Client: The target is a cytoplasmic protein with this sequence: MQTFLPHASFAASAAVLDPRRLGKQRVEALQVLRAITVPDYGWRHHPAAKMWRGYVPALTAYSLAVTDAWIEAGYADTVRPQLLAFAPEVDGVAQADLELPPWIGDEAVHRSHRSNLVRKDPEFYGPLFPEVPPDLPYVWPPATR

The starting antibody Fv, numbered sequentially along each chain, is: VH: QVQLQESGPGLVKPSETLSLTCTVSGFSVSNAVLHWVRQAPGKGLEWLGVIFPDGNTHYNTPFTSRLTISVDTSKNQFSLKLSSVTAADTAVYYCARTIGITLLHWGQGTLVTVSS VL: EIVLTQSPDFQSVTPKEKVTITCRASQSVSDRLHWYQQKPDQSPKLLIKHANELASGIPSRFSGSGSGTDFTLTINSLEAEDAATYYCQQNYSSPYTFGQGTKLEIK

Folding the sequences together gives this model.
Amino acid sequence: MQTFLPHASFAASAAVLDPRRLGKQRVEALQVLRAITVPDYGWRHHPAAKMWRGYVPALTAYSLAVTDAWIEAGYADTVRPQLLAFAPEVDGVAQADLELPPWIGDEAVHRSHRSNLVRKDPEFYGPLFPEVPPDLPYVWPPATR
Amino acid sequence: QVQLQESGPGLVKPSETLSLTCTVSGFSVSNAVLHWVRQAPGKGLEWLGVIFPDGNTHYNTPFTSRLTISVDTSKNQFSLKLSSVTAADTAVYYCARTIGITLLHWGQGTLVTVSS
Amino acid sequence: EIVLTQSPDFQSVTPKEKVTITCRASQSVSDRLHWYQQKPDQSPKLLIKHANELASGIPSRFSGSGSGTDFTLTINSLEAEDAATYYCQQNYSSPYTFGQGTKLEIK
Repeated sequence: MQTFLPHASFAASAAVLDPRRLGKQRVEALQVLRAITVPDYGWRHHPAAKMWRGYVPALTAYSLAVTDAWIEAGYADTVRPQLLAFAPEVDGVAQADLELPPWIGDEAVHRSHRSNLVRKDPEFYGPLFPEVPPDLPYVWPPATR
Repeated sequence: QVQLQESGPGLVKPSETLSLTCTVSGFSVSNAVLHWVRQAPGKGLEWLGVIFPDGNTHYNTPFTSRLTISVDTSKNQFSLKLSSVTAADTAVYYCARTIGITLLHWGQGTLVTVSS
Repeated sequence: EIVLTQSPDFQSVTPKEKVTITCRASQSVSDRLHWYQQKPDQSPKLLIKHANELASGIPSRFSGSGSGTDFTLTINSLEAEDAATYYCQQNYSSPYTFGQGTKLEIK
């Protein structure tokens, strides 16, 4: 379970993801949203949940960015209404106007995500991120100390 | 609504630099995967290159020494510069945007003629 | 570099006929082969993505098939407005490349 952010910008990250990642990210973002909002959810203590805890509007905006890229690519979607229900106020709001987790923009985090993408599909992501080795571990900073 | 529009001189002298701008609306150039493609009169499509949101570029092999693609975030534009042009560079030039890894949004194209 | 070779280069066709255009890649491109339609004096338009997926708004008479190296675009009942040039394109490996094009004309 991961929220892929090869870049700090949600839209820029969605723009470089292949359709398999875009489709999967919609569902995984919904699971992280549930993990940080629903009591006793099974992934409540997952590192991805810890990265976004307290930032439901930001995670919702991320989830809409990947879902909108998926829809714009011509794919069917049934999860957008469920995602938006977590924070309806973020629809159409620019990322610069949102309160973001402090690790957004931390190169160590984004570089670790690029490395994982290169590992998953080296033919596609290798040329996109040529300076990143495919074997870096994920960096999982919590949203708060 | 998404729009891309090419602009620049329609006539360029041999050995000079061809310079084109693509002005976009409906998205930010800093968050997009952007391409240049050209088509010589009566010929097929030729992919020139791409720029990614992090500024990384890839150029088609014949153009690696002559082509520069760059972004101007403040004007929401991206550009093509092709140095040392010849008559072989006469073409319609298109800018295009990738969606889900395909070239979904295209500009109208602009004809550039290289002639004395 | 991956070379895409289309066949035929040109075909004159009668409305209502079935038309088949092929694209052969010099090495495998998996399913990352896409088809574009270009009418005279217009920009290219995405027709088929990922070998066999119809793009939004494209009529169902168009279909695509294949994977790896051999791909086919089919128009099951040609309409007059389908007179255009058709290009395959791969984005499996940089540099991205187009086929040389197949021009269809109406008799």

Consultant: Every structure and binding effect here is a computational prediction rather than a laboratory measurement.

Client: Do heavy Asn56Ile, heavy Ile101Leu and light Arg32Thr together do anything to binding?

Consultant: Yes, they greatly weaken predicted binding. Originally, heavy Asn56 hydrogen-bonds to the backbone of target Leu128, heavy Ile101 rests against target Pro19 and Phe124, and light Arg32 forms a salt bridge with target Asp121. The variant cannot be placed reliably, so lost polar pairing is only a possible cause.

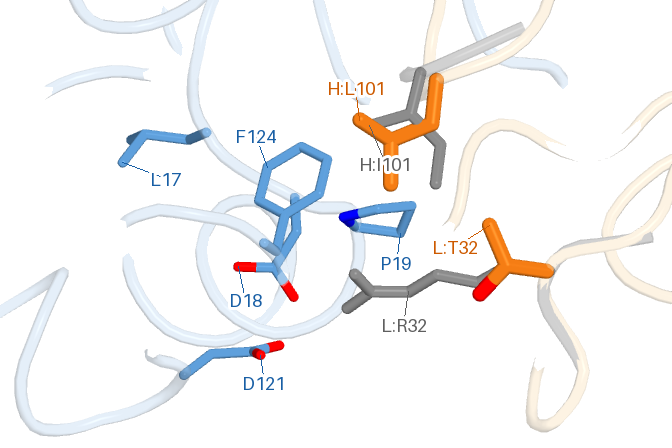
Heavy Ile101Leu and light Arg32Thr are overlaid on the earlier pose, with old side chains gray, new ones orange, and target residues including Pro19, Asp121 and Phe124 blue. Throughout, dashed lines are the polar contacts of just the one model drawn; a bond that most other predictions lack is treated as absent in the text.

Client: Do heavy Arg97Tyr and Ile101Arg disrupt association?

Consultant: Yes, predicted association suffers. Tyrosine cannot reproduce heavy Arg97's salt bridge to target Glu72, and heavy 101 becomes charged where it faced nonpolar rings. Either could hurt, but the binding geometry is uncertain. The starting design remains the incumbent.

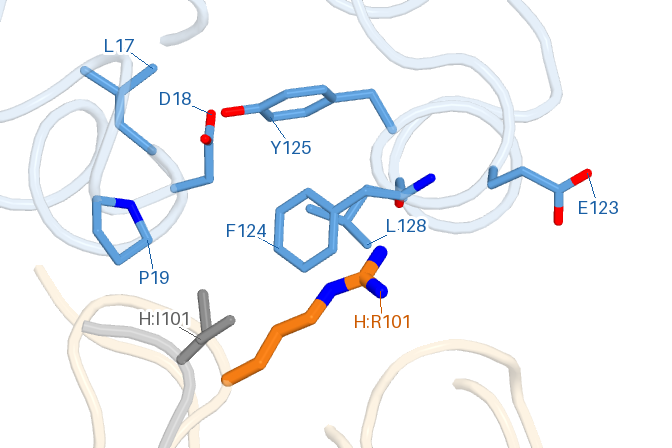
Heavy Ile101Arg is overlaid on the earlier pose near target Pro19, Glu123 and Phe124.

Client: Would heavy Ile101Ser with light Tyr92Lys bind less well than the incumbent?

Consultant: No, it is expected to bind far better, and becomes the incumbent. Light Lys92 keeps tyrosine's contact with target Glu123 and adds a salt bridge. Heavy Ser101 still meets target Phe124 but loses Pro19. Elsewhere, heavy Asn56 gains contact with target Pro130, and light Ser94 with target Pro127. The charge pair is a plausible explanation, though neither substitution is isolated.

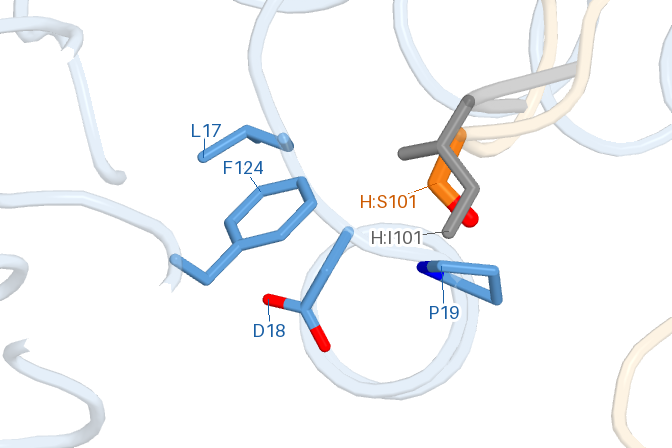
Heavy Ile101Ser is shown with target Pro19 and Phe124.

Client: Should heavy Asn31Gly with light Arg32Tyr be avoided?

Consultant: Yes, predicted binding drops sharply. Heavy Gly31 loses the hydrogen bond to target Ser9 and only grazes the helical Ala11 and Ala12. Light Tyr32 stays against target Phe124 but trades the Asp121 salt bridge for a hydrogen bond. Both losses may contribute.

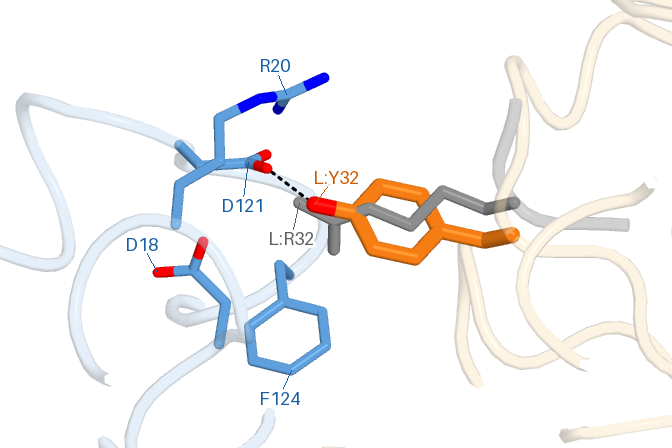
Light Arg32Tyr is shown with target Asp121 and Phe124.

Client: Does heavy Phe52Tyr lose or gain affinity?

Consultant: It gains predicted affinity and is carried forward. Both rings lie against target Leu128, while light His50 loses its hydrogen bond to target Tyr75. The contacts do not explain the gain.

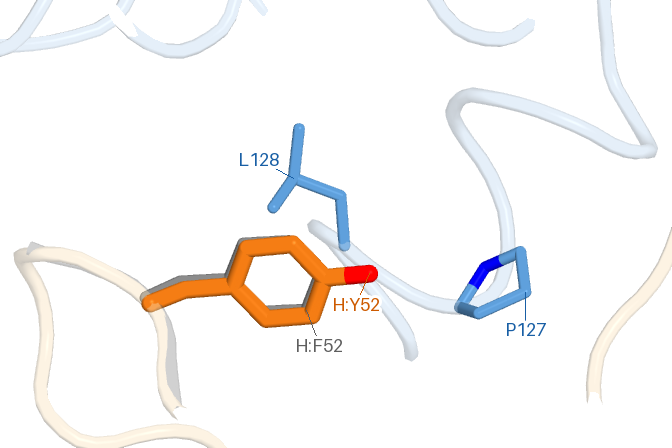
Heavy Phe52Tyr is shown with target Pro127 and Leu128.

Client: Do heavy Asp54Glu and light Arg32Phe change binding at all?

Consultant: Yes, modelled binding is much weaker. Heavy Glu54 adds a hydrogen bond to its target neighbour His7. Light Phe32 keeps contact with target Phe124 but cannot pair with Asp121, which light Lys92 takes up instead. Heavy Asn56 also loses its hold on target Pro127 and Pro130. The losses apparently outweigh the gains.

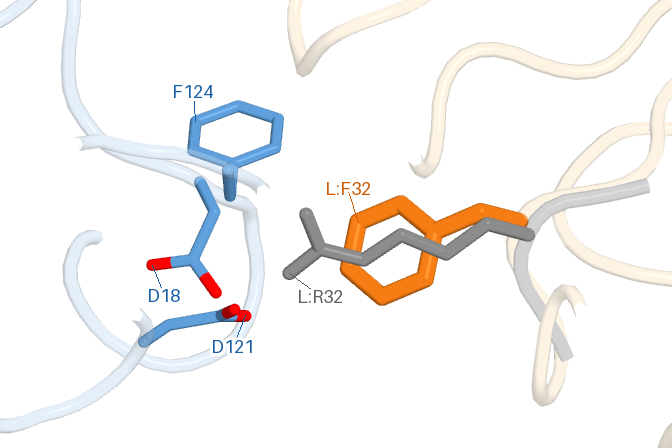
Light Arg32Phe is shown with target Asp18, Asp121 and Phe124.

Client: Do heavy His58Tyr and Arg97Asn disrupt association?

Consultant: Yes, severely, according to the prediction. In the incumbent, heavy His58 hydrogen-bonds to the backbone of target Pro127, and heavy Arg97 pairs with target Glu72. Neutral asparagine cannot keep that salt bridge, but without a dependable pose, the blame stays unassigned.

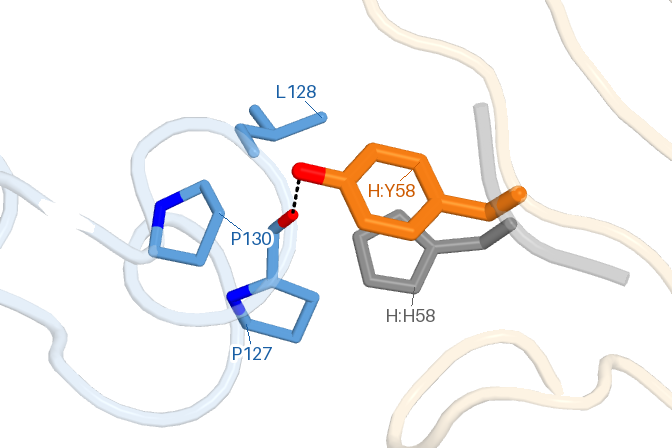
Heavy His58Tyr is shown with target Pro127, Leu128 and Pro130.

Client: Would heavy Val33Ala bind less well than the incumbent?

Consultant: Yes, it is predicted to bind far less well. This CDR-H1 valine nestles against target Val16, whereas alanine makes no lasting contact. As the only substitution, it suggests that this small hydrophobic contact matters considerably.

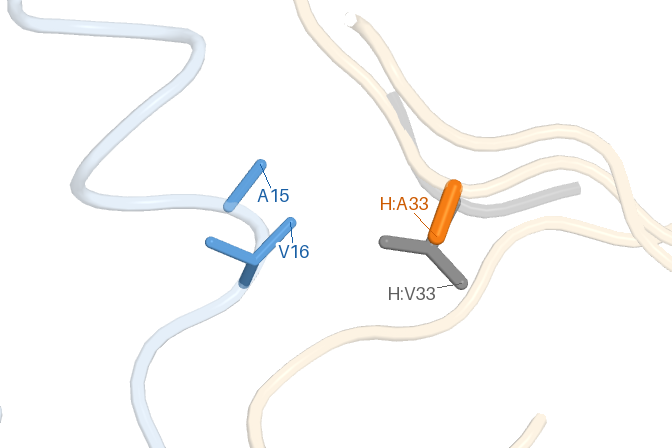
Heavy Val33Ala is shown with target Ala15 and Val16.

Client: Should heavy Gly100Val with light Lys49Trp be avoided?

Consultant: Yes, computed binding falls steeply. Where glycine only brushes the surface, heavy Val100 presses against target Pro19, Leu22 and Ala73. In the framework, light Trp49 stays beside target Tyr75 but loses lysine's hydrogen bond to the Ala73 backbone. Heavy Val33 also separates from target Val16, so the added bulk may shift the fit.

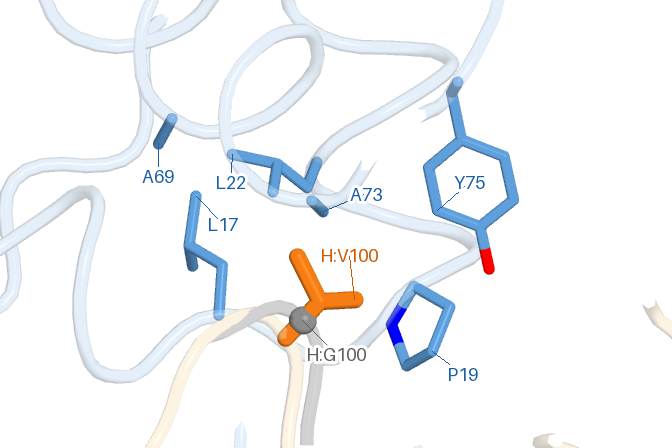
Heavy Gly100Val is shown with target Pro19, Leu22 and Ala73.

Client: Does heavy Asn31Tyr with light Arg32Ile lose or gain affinity?

Consultant: It loses a great deal of predicted affinity. Both positions keep their nonpolar contacts, but heavy 31 loses its hydrogen bond to target Ser9, and light 32 its salt bridge to target Asp121. Heavy Val33 again leaves target Val16. Gains elsewhere, including light Lys92 reaching target Asp121, seem insufficient.

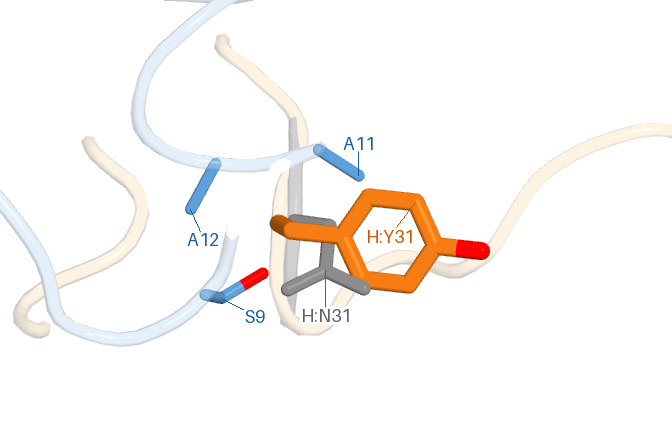
Heavy Asn31Tyr is shown with target Ser9, Ala11 and Ala12.

Client: Do heavy Ile99Met, light Asn91Trp and light Lys92Asn affect binding?

Consultant: Yes, they are expected to weaken it greatly. Heavy Met99 extends the contact with target Glu72 and Ala73 to Ala69. Light 91, previously without a steady partner, merely skims target Phe124. Light Asn92 reduces the salt bridge with target Glu123 to a hydrogen bond, and heavy Val33 loses target Val16. Those two losses are plausible causes.

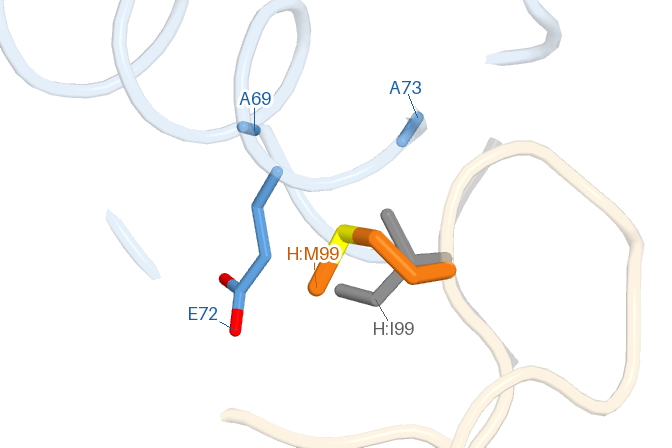
Heavy Ile99Met is shown with target Ala69, Glu72 and Ala73.

Client: Do heavy Asn31Asp and His58Asn disrupt association?

Consultant: No, predicted association improves, and both join the incumbent. Heavy Asp31, similar in shape to asparagine, retains the hydrogen bond to target Ser9 and contact with Ala11 and Ala12. Heavy Asn58 keeps the backbone hydrogen bond to target Pro127, with less packing. No new contact accounts for the improvement.

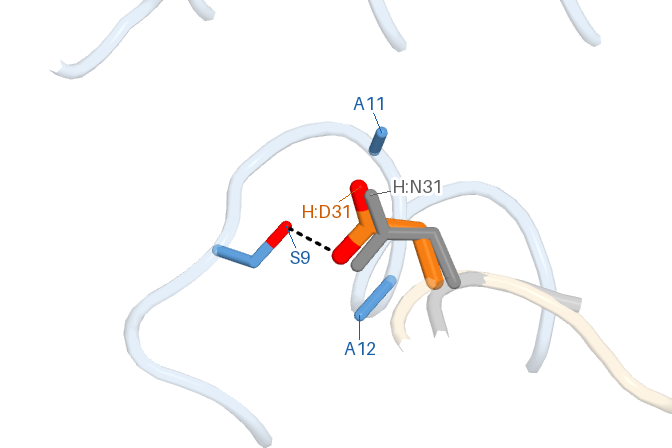
Heavy Asn31Asp is shown with target Ser9, Ala11 and Ala12.

Client: Would heavy Asp31Ile bind less well than the incumbent?

Consultant: Yes, modelled binding is weaker. Isoleucine covers the same target alanines but cannot hydrogen-bond to Ser9, suggesting that this position benefits from a polar tip. Heavy Asn58 also loses its bond to target Pro127, and heavy Leu104 its contact with target Glu72.

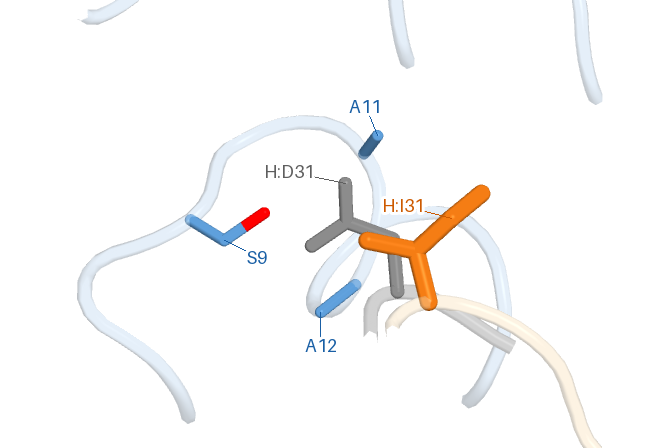
Heavy Asp31Ile is shown with target Ser9, Ala11 and Ala12.

Client: Should the combination of heavy Ile99Val, Gly100Ala and Ser101Ile be avoided?

Consultant: No, it boosts predicted binding, and all three CDR-H3 substitutions are kept. Heavy Val99 still meets target Glu72 and Ala73, heavy Ala100 settles against target Pro19, and heavy Ile101 reaches target Asp18 and Pro19 as well as Phe124. Light Arg32 loses contact with target Phe124. A closer fit around that proline may explain the gain, though no substitution can be credited alone.

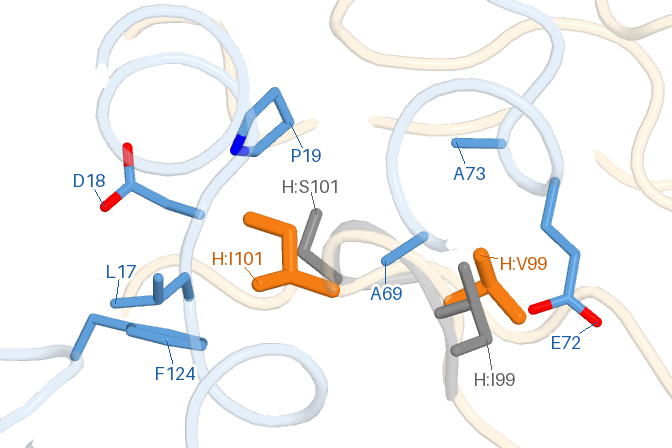
Heavy Ser101Ile and Ile99Val are shown with target Asp18, Pro19, Glu72, Ala73 and Phe124.

Client: Which design ranks best overall?

Consultant: That one, which is predicted to bind far better than the start. It carries heavy Asn31Asp, Phe52Tyr, His58Asn, Ile99Val and Gly100Ala, plus light Tyr92Lys, with heavy 101 back to isoleucine. Its sequence is: VH: QVQLQESGPGLVKPSETLSLTCTVSGFSVSDAVLHWVRQAPGKGLEWLGVIYPDGNTNYNTPFTSRLTISVDTSKNQFSLKLSSVTAADTAVYYCARTVAITLLHWGQGTLVTVSS VL: EIVLTQSPDFQSVTPKEKVTITCRASQSVSDRLHWYQQKPDQSPKLLIKHANELASGIPSRFSGSGSGTDFTLTINSLEAEDAATYYCQQNKSSPYTFGQGTKLEIK

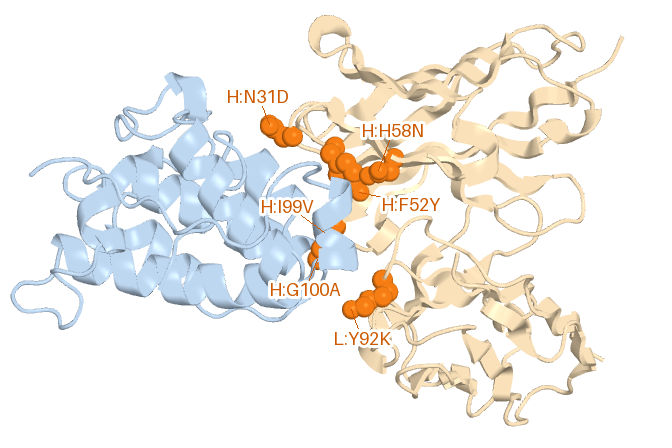
The final complex shows the target in pale blue and the binder in pale orange, with side chains that differ from the start as orange spheres.

Client: What does this target want from a binder?

Consultant: The predictions favor positive side chains facing its acids: heavy Arg97 at target Glu72, light Arg32 at target Asp121, and light Lys92 at target Asp121 and Glu123. They also favor a short polar residue at heavy 31 for target Ser9, and hydrogen bonds to the target backbone from heavy Asn56, heavy Asn58 and light Lys49.

For nonpolar contact, they favor heavy Val33 against target Val16, heavy Tyr52 against target Leu128, and valine, alanine and isoleucine at heavy 99 to 101, spanning target Ala73, Pro19 and Phe124.

They disfavor shrinking heavy 33 to alanine or making heavy 31 nonpolar. Designs that remove those positive charges, or add bulk at heavy 100 and light 49, also fare poorly, though that evidence comes only from combined substitutions.